Target, a UPF0033 domain-containing protein from Vulcanisaeta: MRVGELTVDLRGIGCPYGSTLAIQNFRDAPVGSVITFILDDEECYLTLKRLFPLLGQRVIKTEEQNKVYKLSVLKVRFF

Starting antibody Fv, each chain numbered sequentially: VH: QVQLVQSGAEVKKPGASVKVSCKASGYIFAGKLMHWVRQAPGQGLEWMGYIYSLVDYTKYNEKFRGKATMTSDTSASTAYMELSSLRSDDTAVYYCARGRSGKYYFAYWGQGTTVTVSS VL: DIVMTQSPSTLSASVGDRVTITCKASQDISNDLAWYQQKPGKAPKLLISDASTLESGVPSRFSGSGSGTEFTLTISSLQPDDFATYFCQQYYVKPYTFGQGTKLEIK

This is the structural model for those sequences.
Amino acid sequence: MRVGELTVDLRGIGCPYGSTLAIQNFRDAPVGSVITFILDDEECYLTLKRLFPLLGQRVIKTEEQNKVYKLSVLKVRFF
Amino acid sequence: QVQLVQSGAEVKKPGASVKVSCKASGYIFAGKLMHWVRQAPGQGLEWMGYIYSLVDYTKYNEKFRGKATMTSDTSASTAYMELSSLRSDDTAVYYCARGRSGKYYFAYWGQGTTVTVSS
Amino acid sequence: DIVMTQSPSTLSASVGDRVTITCKASQDISNDLAWYQQKPGKAPKLLISDASTLESGVPSRFSGSGSGTEFTLTISSLQPDDFATYFCQQYYVKPYTFGQGTKLEIK
């Protein structure tokens, strides 16, 4: 798998299933990748924004725009 | 059957504080935003903000920043809103409210708590 | 902040009348508009979401329409239970804001 940037569009998917899909896609990405999640569920967004730092990963960018939330996470450790 | 049951009416003097509670049942409290909405006498409704107890996150309408403090006790399925430095224009009914998943309109409301601030 | 303006402020009508209440937004809010009914001493009750979607258990005489900046709530044949105050609410952007209300009174 090539290290790079991946966008995962999770709009239309509620929690907890949305957060499950986010974790699965993140787990499949190589260390050093930046994964950007696009969400329209604020509860999912707030949960993931907290969860990734607790998993030892680095949130590098957040965007909140009219009920669309983007969360960019750098995978800094194997998971 | 979602239920939101609020604490009783309060009468306070200017300068005091008050803490309103909202006990939730019928759903997983931690997994949903709990909103607060106020209604001054004879007036419309104002969104005050929310708390997300799962991650202990609060979001305030800027109008109420510094006036309201929202907290929760997840083990008691209870949200709290404290109003500080009360003034007569804080006299209102305060509602807790919850939306449907992923939605920002309010399908579930508490019965309201009347806070009266008078000298 | 998005200002929501309702008209009329007070509406007098009789049982059986068709009534329409208007809500105007100060900017485009797409269809992110809800309607509430409130009776004295009670919490608001959700009637309509997403401008036109009828909430479960709400009588079919209620309907909503509109998008962008202008929205209407219509009661096709007014019943005694419908005398109340009605509020619109936008949820397009924080802070979420409400109209000032329309009081529907018996003539």

All structures and binding effects here are model predictions, so experiments might show otherwise.

## Mutant 1

Is predicted binding preserved, improved, or reduced following VH Y52I?

Greatly reduced. The tyrosine lies against target E43 and L46 and hydrogen-bonds to T47 and the E43 backbone. With isoleucine, no reliable complex emerges, probably because this helical patch needs the ring, the hydroxyl or both.

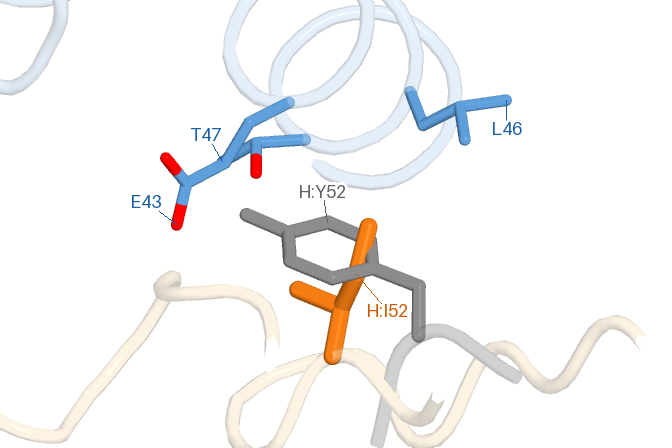
VH Y52I, with the old side chain gray, the new one orange, and target E43, L46 and T47 blue. The close-ups each come from a single predicted structure, whose polar contacts are dashed; some don't hold up in repeat predictions, and the text doesn't count them.

## Mutant 2

Is predicted binding enhanced by VH G31F, L33I and Y57E with VL K94R?

No, diminished. VH I33 adds contact with target E42 and VL R94 adds a salt bridge to target E64, but VL Y92 loses its hydrogen bond to target N66. These mixed changes single out no culprit.

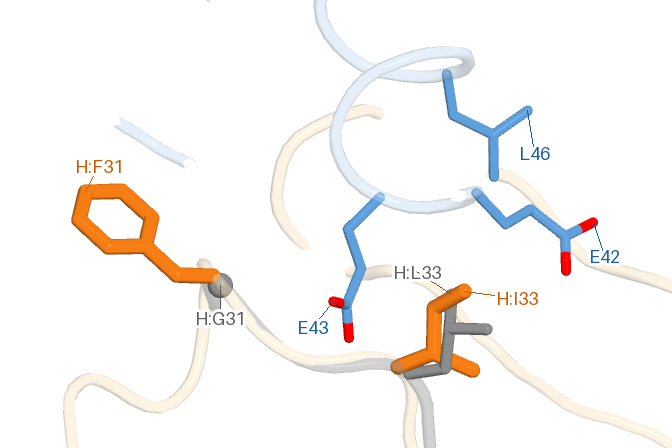
VH L33I and G31F beside target E42, E43 and L46.

## Mutant 3

What do VH K32R, L33N and L54Y with VL V93K do to predicted affinity?

They lower it sharply. VH L33 and L54 originally rest on target E43 and T47, respectively, whereas the mutant cannot be placed with confidence. Replacing both leucines with more polar residues may spoil that fit.

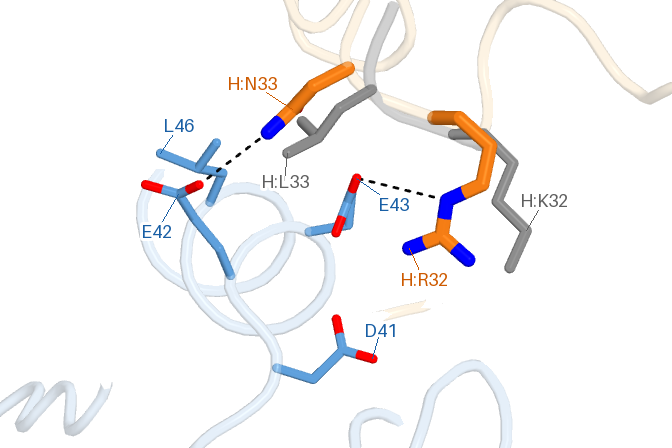
VH L33N and K32R near target D41, E42, E43 and L46.

## Mutant 4

Is modelled binding preserved, improved, or reduced following VH G31L, L33R and Y104R with VL Y92T?

Greatly reduced, with no dependable pose. The replacements remove VH Y104, which hydrogen-bonds to target Y69 and the E42 backbone, and VL Y92, which bonds to target N66. Extra positive charge apparently cannot compensate, even on this acidic surface.

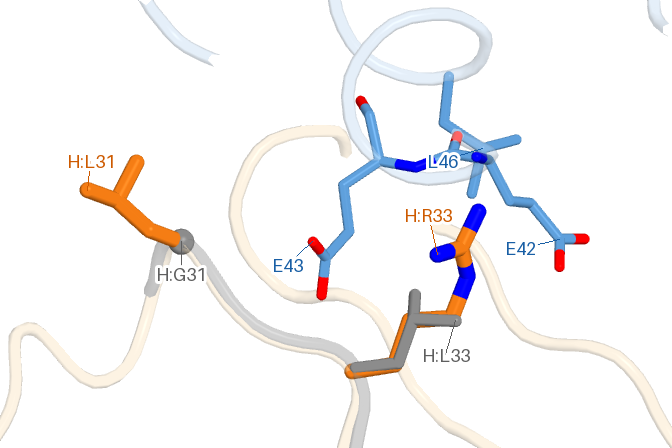
VH L33R and G31L laid onto the earlier pose, with target E42, E43 and L46.

## Mutant 5

Is predicted binding enhanced by VH Y57T?

No, essentially unaltered. The tyrosine leans on target L46, which the smaller threonine only grazes, suggesting that this ring is dispensable.

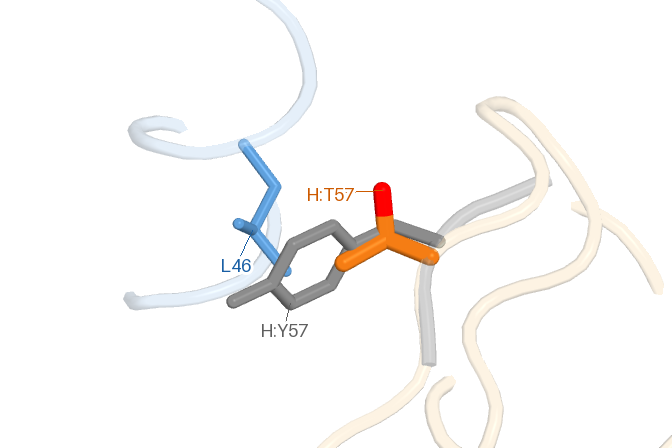
VH Y57T beside target L46.

## Mutant 6

What do VH G31F and Y57E do to computed affinity?

They leave it about unchanged. VH F31 hardly reaches target E43, like the glycine before it, and VH E57 keeps contact with target L46. Mutant 2's decline therefore seems to involve VH L33I, VL K94R or both.

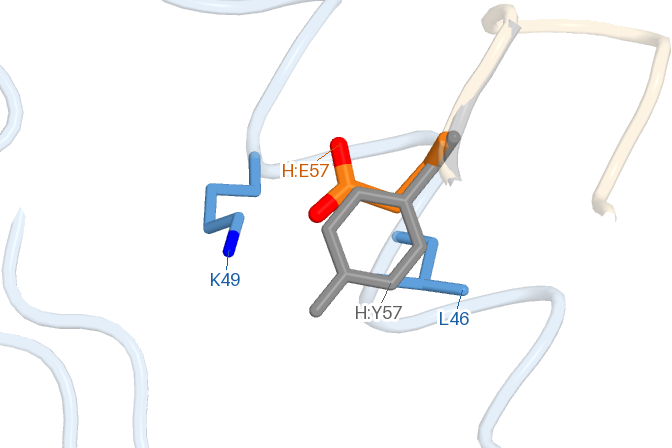
VH Y57E with target L46 and K49.

## Mutant 7

Is predicted binding preserved, improved, or reduced following VH Y50Q?

Preserved. Glutamine gives up the tyrosine's packing against target E42 and L46 but retains the hydrogen bond to E42. That bond may be this position's main contribution.

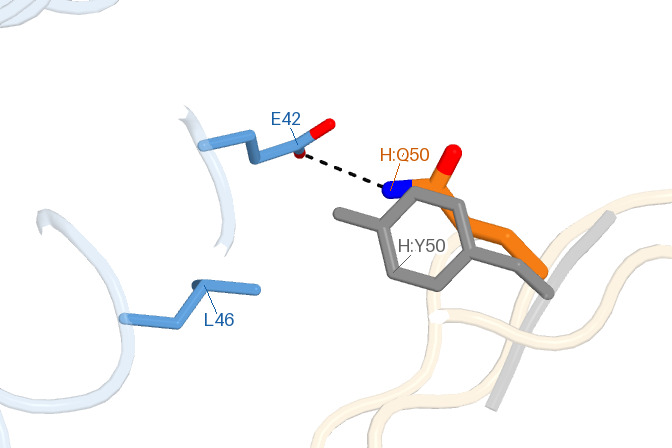
VH Y50Q beside target E42 and L46.

## Mutant 8

Is modelled binding enhanced by VH L33I with VL Y92L?

Yes, enhanced, and both enter the best design so far. VH I33 keeps the backbone hydrogen bond to target E43 and extends its packing to E42. VL L92 loses a hydrogen bond to target N66 but lies against both N66 and K67. A closer fit to the carbon portions of these polar side chains may explain the gain, though neither replacement is tested alone.

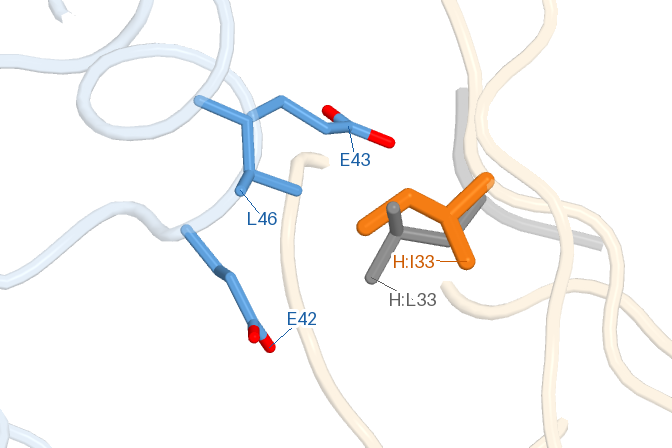
VH L33I with target E42, E43 and L46.

## Mutant 9

What do VH Y50H, Y52F and L54Y with VL K94D do to predicted affinity?

They lower it greatly, leaving the pose uncertain. VL K94 forms a salt bridge with target E42, which aspartate would likely repel. VH F52 also lacks the hydroxyl that bonds to target T47. Either could contribute.

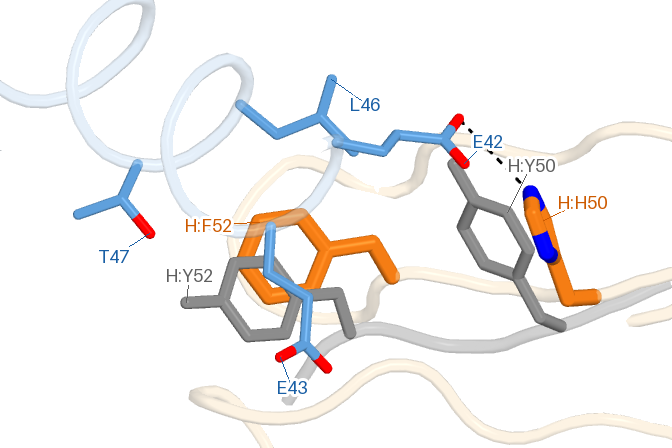
VH Y52F and Y50H near target E42, E43, L46 and T47.

## Mutant 10

Is computed binding preserved, improved, or reduced following VH I33L, V55I and Y57E with VL L92Y?

Greatly reduced, and no convincing complex forms. Two replacements undo mutant 8, and VH Y57E is tolerated in mutant 6. Suspicion thus falls on VH V55I: valine nestles against target L46 and R50, where isoleucine might be crowded.

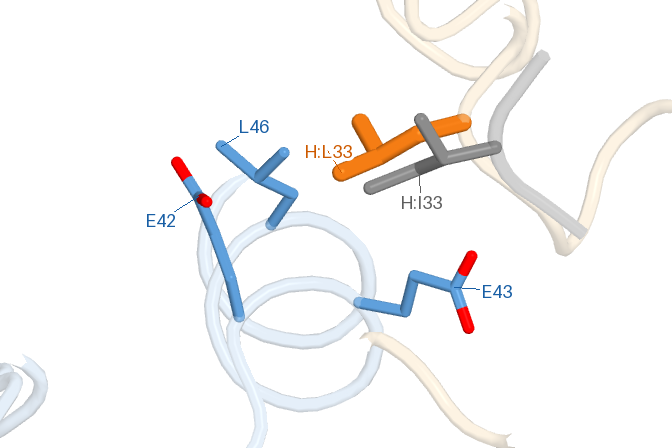
VH I33L beside target E42, E43 and L46.

## Mutant 11

Is predicted binding enhanced by VH G31M and K32R?

No, essentially unaltered, so neither is kept. Arginine reproduces the lysine's salt bridge to target E43, while methionine merely brushes target P16 and E43.

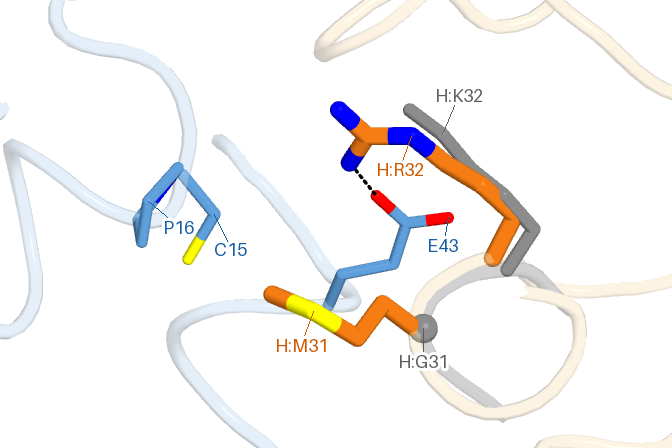
VH K32R and G31M with target C15, P16 and E43.

## Mutant 12

What do VH K32E, Y52G and V55I with VL Y91R do to modelled affinity?

They lower it steeply, with no trustworthy pose. VH K32E puts a like charge where a salt bridge holds target E43, and VH Y52G strips the ring from the target helix. Both are plausible causes, though neither is isolated.

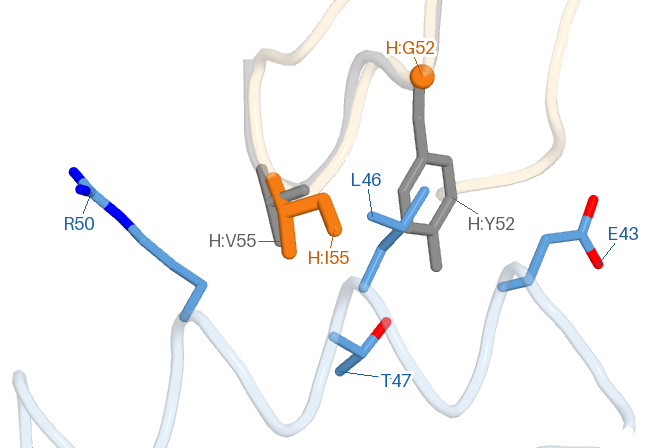
VH V55I and Y52G laid onto the earlier pose, with target E43, L46, T47 and R50.

## Mutant 13

Is predicted binding preserved, improved, or reduced following VH Y57T, G99A and S101K with VL V93S?

Improved, and all four join the best design so far. VL S93 settles against target N66, which valine only skims, and the unchanged VH K59 gains a salt bridge to target E64. VH T57 still meets target L46, VH 101 shifts its light touch from target D41 to C15, and VH A99 makes no lasting contact. Credit belongs to the set.

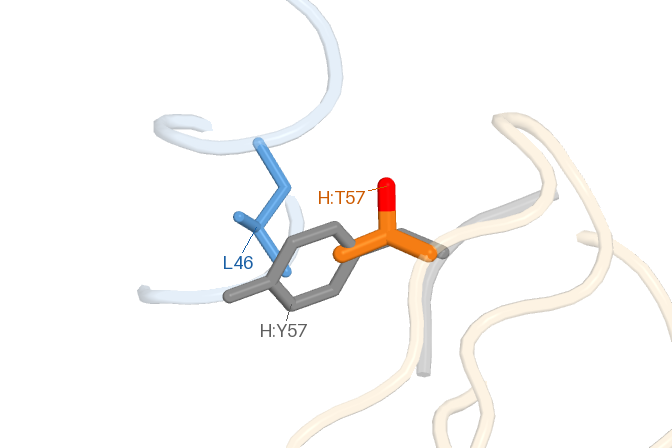
VH Y57T next to target L46.

## Mutant 14

Is computed binding enhanced by VH I33L, Y50K and G102V with VL D32Y?

No, severely diminished, and the placement becomes unreliable. VL D32Y removes the salt-bridge partner of target K67, while VH I33L and Y50K alter two residues holding target E42. Disturbing both patches may be too much.

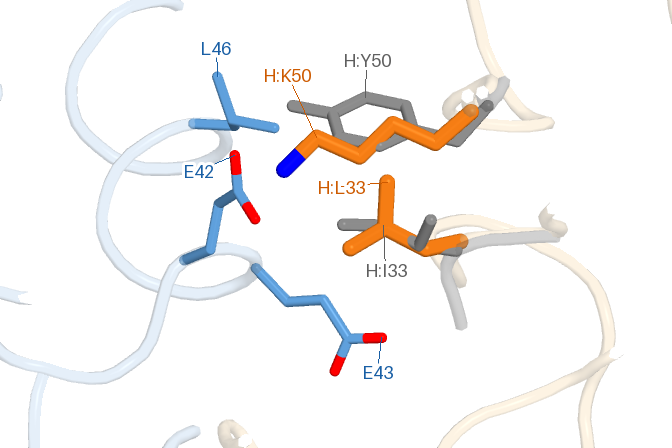
VH I33L and Y50K laid onto the earlier pose, with target E42, E43 and L46.

## Mutant 15

What does VH K32R alone do to predicted affinity?

It raises it, and is carried forward. The salt bridge to target E43 persists, VH V55 gains a backbone hydrogen bond to target R50, and VL K94 gains a salt bridge to target E64. Arginine's broader charged group may subtly reseat the antibody. Since mutant 11 shows no gain, the benefit seems to depend on mutant 13's replacements or on keeping VH G31.

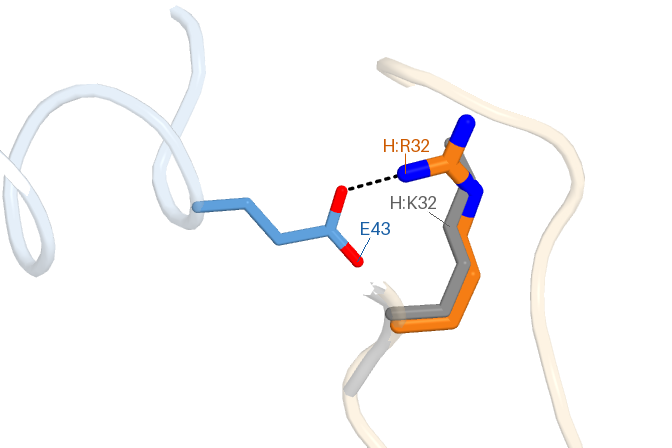
VH K32R beside target E43.

## Mutant 16

Is modelled binding preserved, improved, or reduced following VH I33F and D56W?

Greatly reduced. VH F33 reaches target L46 but loses the backbone hydrogen bond to E43, while VH 56 stays at the fringe of target R50. VH K101 gains a salt bridge to target E43, yet bonds to the target backbone at C15 and D40 vanish, as does VL K94's bridge to target E64. The bulky phenylalanine may wedge the interface out of position.

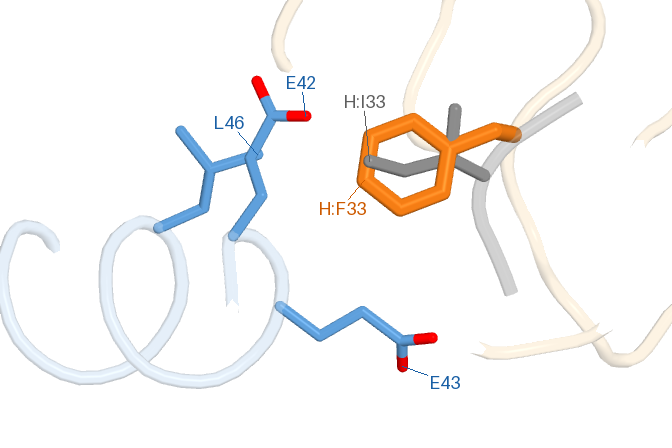
VH I33F with target E42, E43 and L46.

## What this target wants

The best design overall is mutant 15, predicted to bind far better than the start. It carries VH K32R, L33I, Y57T, G99A and S101K with VL Y92L and V93S.

Its sequence: VH: QVQLVQSGAEVKKPGASVKVSCKASGYIFAGRIMHWVRQAPGQGLEWMGYIYSLVDTTKYNEKFRGKATMTSDTSASTAYMELSSLRSDDTAVYYCARARKGKYYFAYWGQGTTVTVSS VL: DIVMTQSPSTLSASVGDRVTITCKASQDISNDLAWYQQKPGKAPKLLISDASTLESGVPSRFSGSGSGTEFTLTISSLQPDDFATYFCQQYLSKPYTFGQGTKLEIK

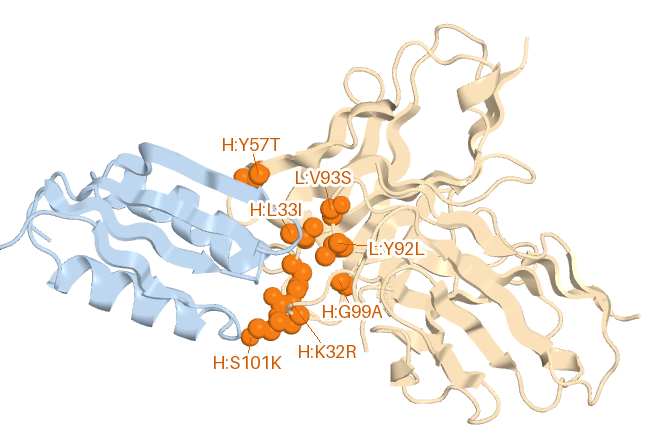
The final complex, with the target pale blue, the binder pale orange and side chains that differ from the start as orange spheres.

The predictions favor matched charges: arginine at VH 32 for target E43, lysine at VL 94 for target E42 and E64, and aspartate at VL 32 for target K67. Along the target helix, they favor isoleucine at VH 33, a hydrogen-bond donor such as tyrosine or glutamine at VH 50, tyrosine at VH 52 and compact valine at VH 55. VH Y104 bonds to the target backbone, while modestly sized VL L92 and S93 fit against target N66. VH 31 and 57 appear permissive.

They disfavor losing the VH 52 tyrosine, the clearest warning because it comes from a single replacement. Combined mutants also argue, less directly, against reversing or removing the paired charges, replacing VH Y104, and adding bulk at VH 33 or 55.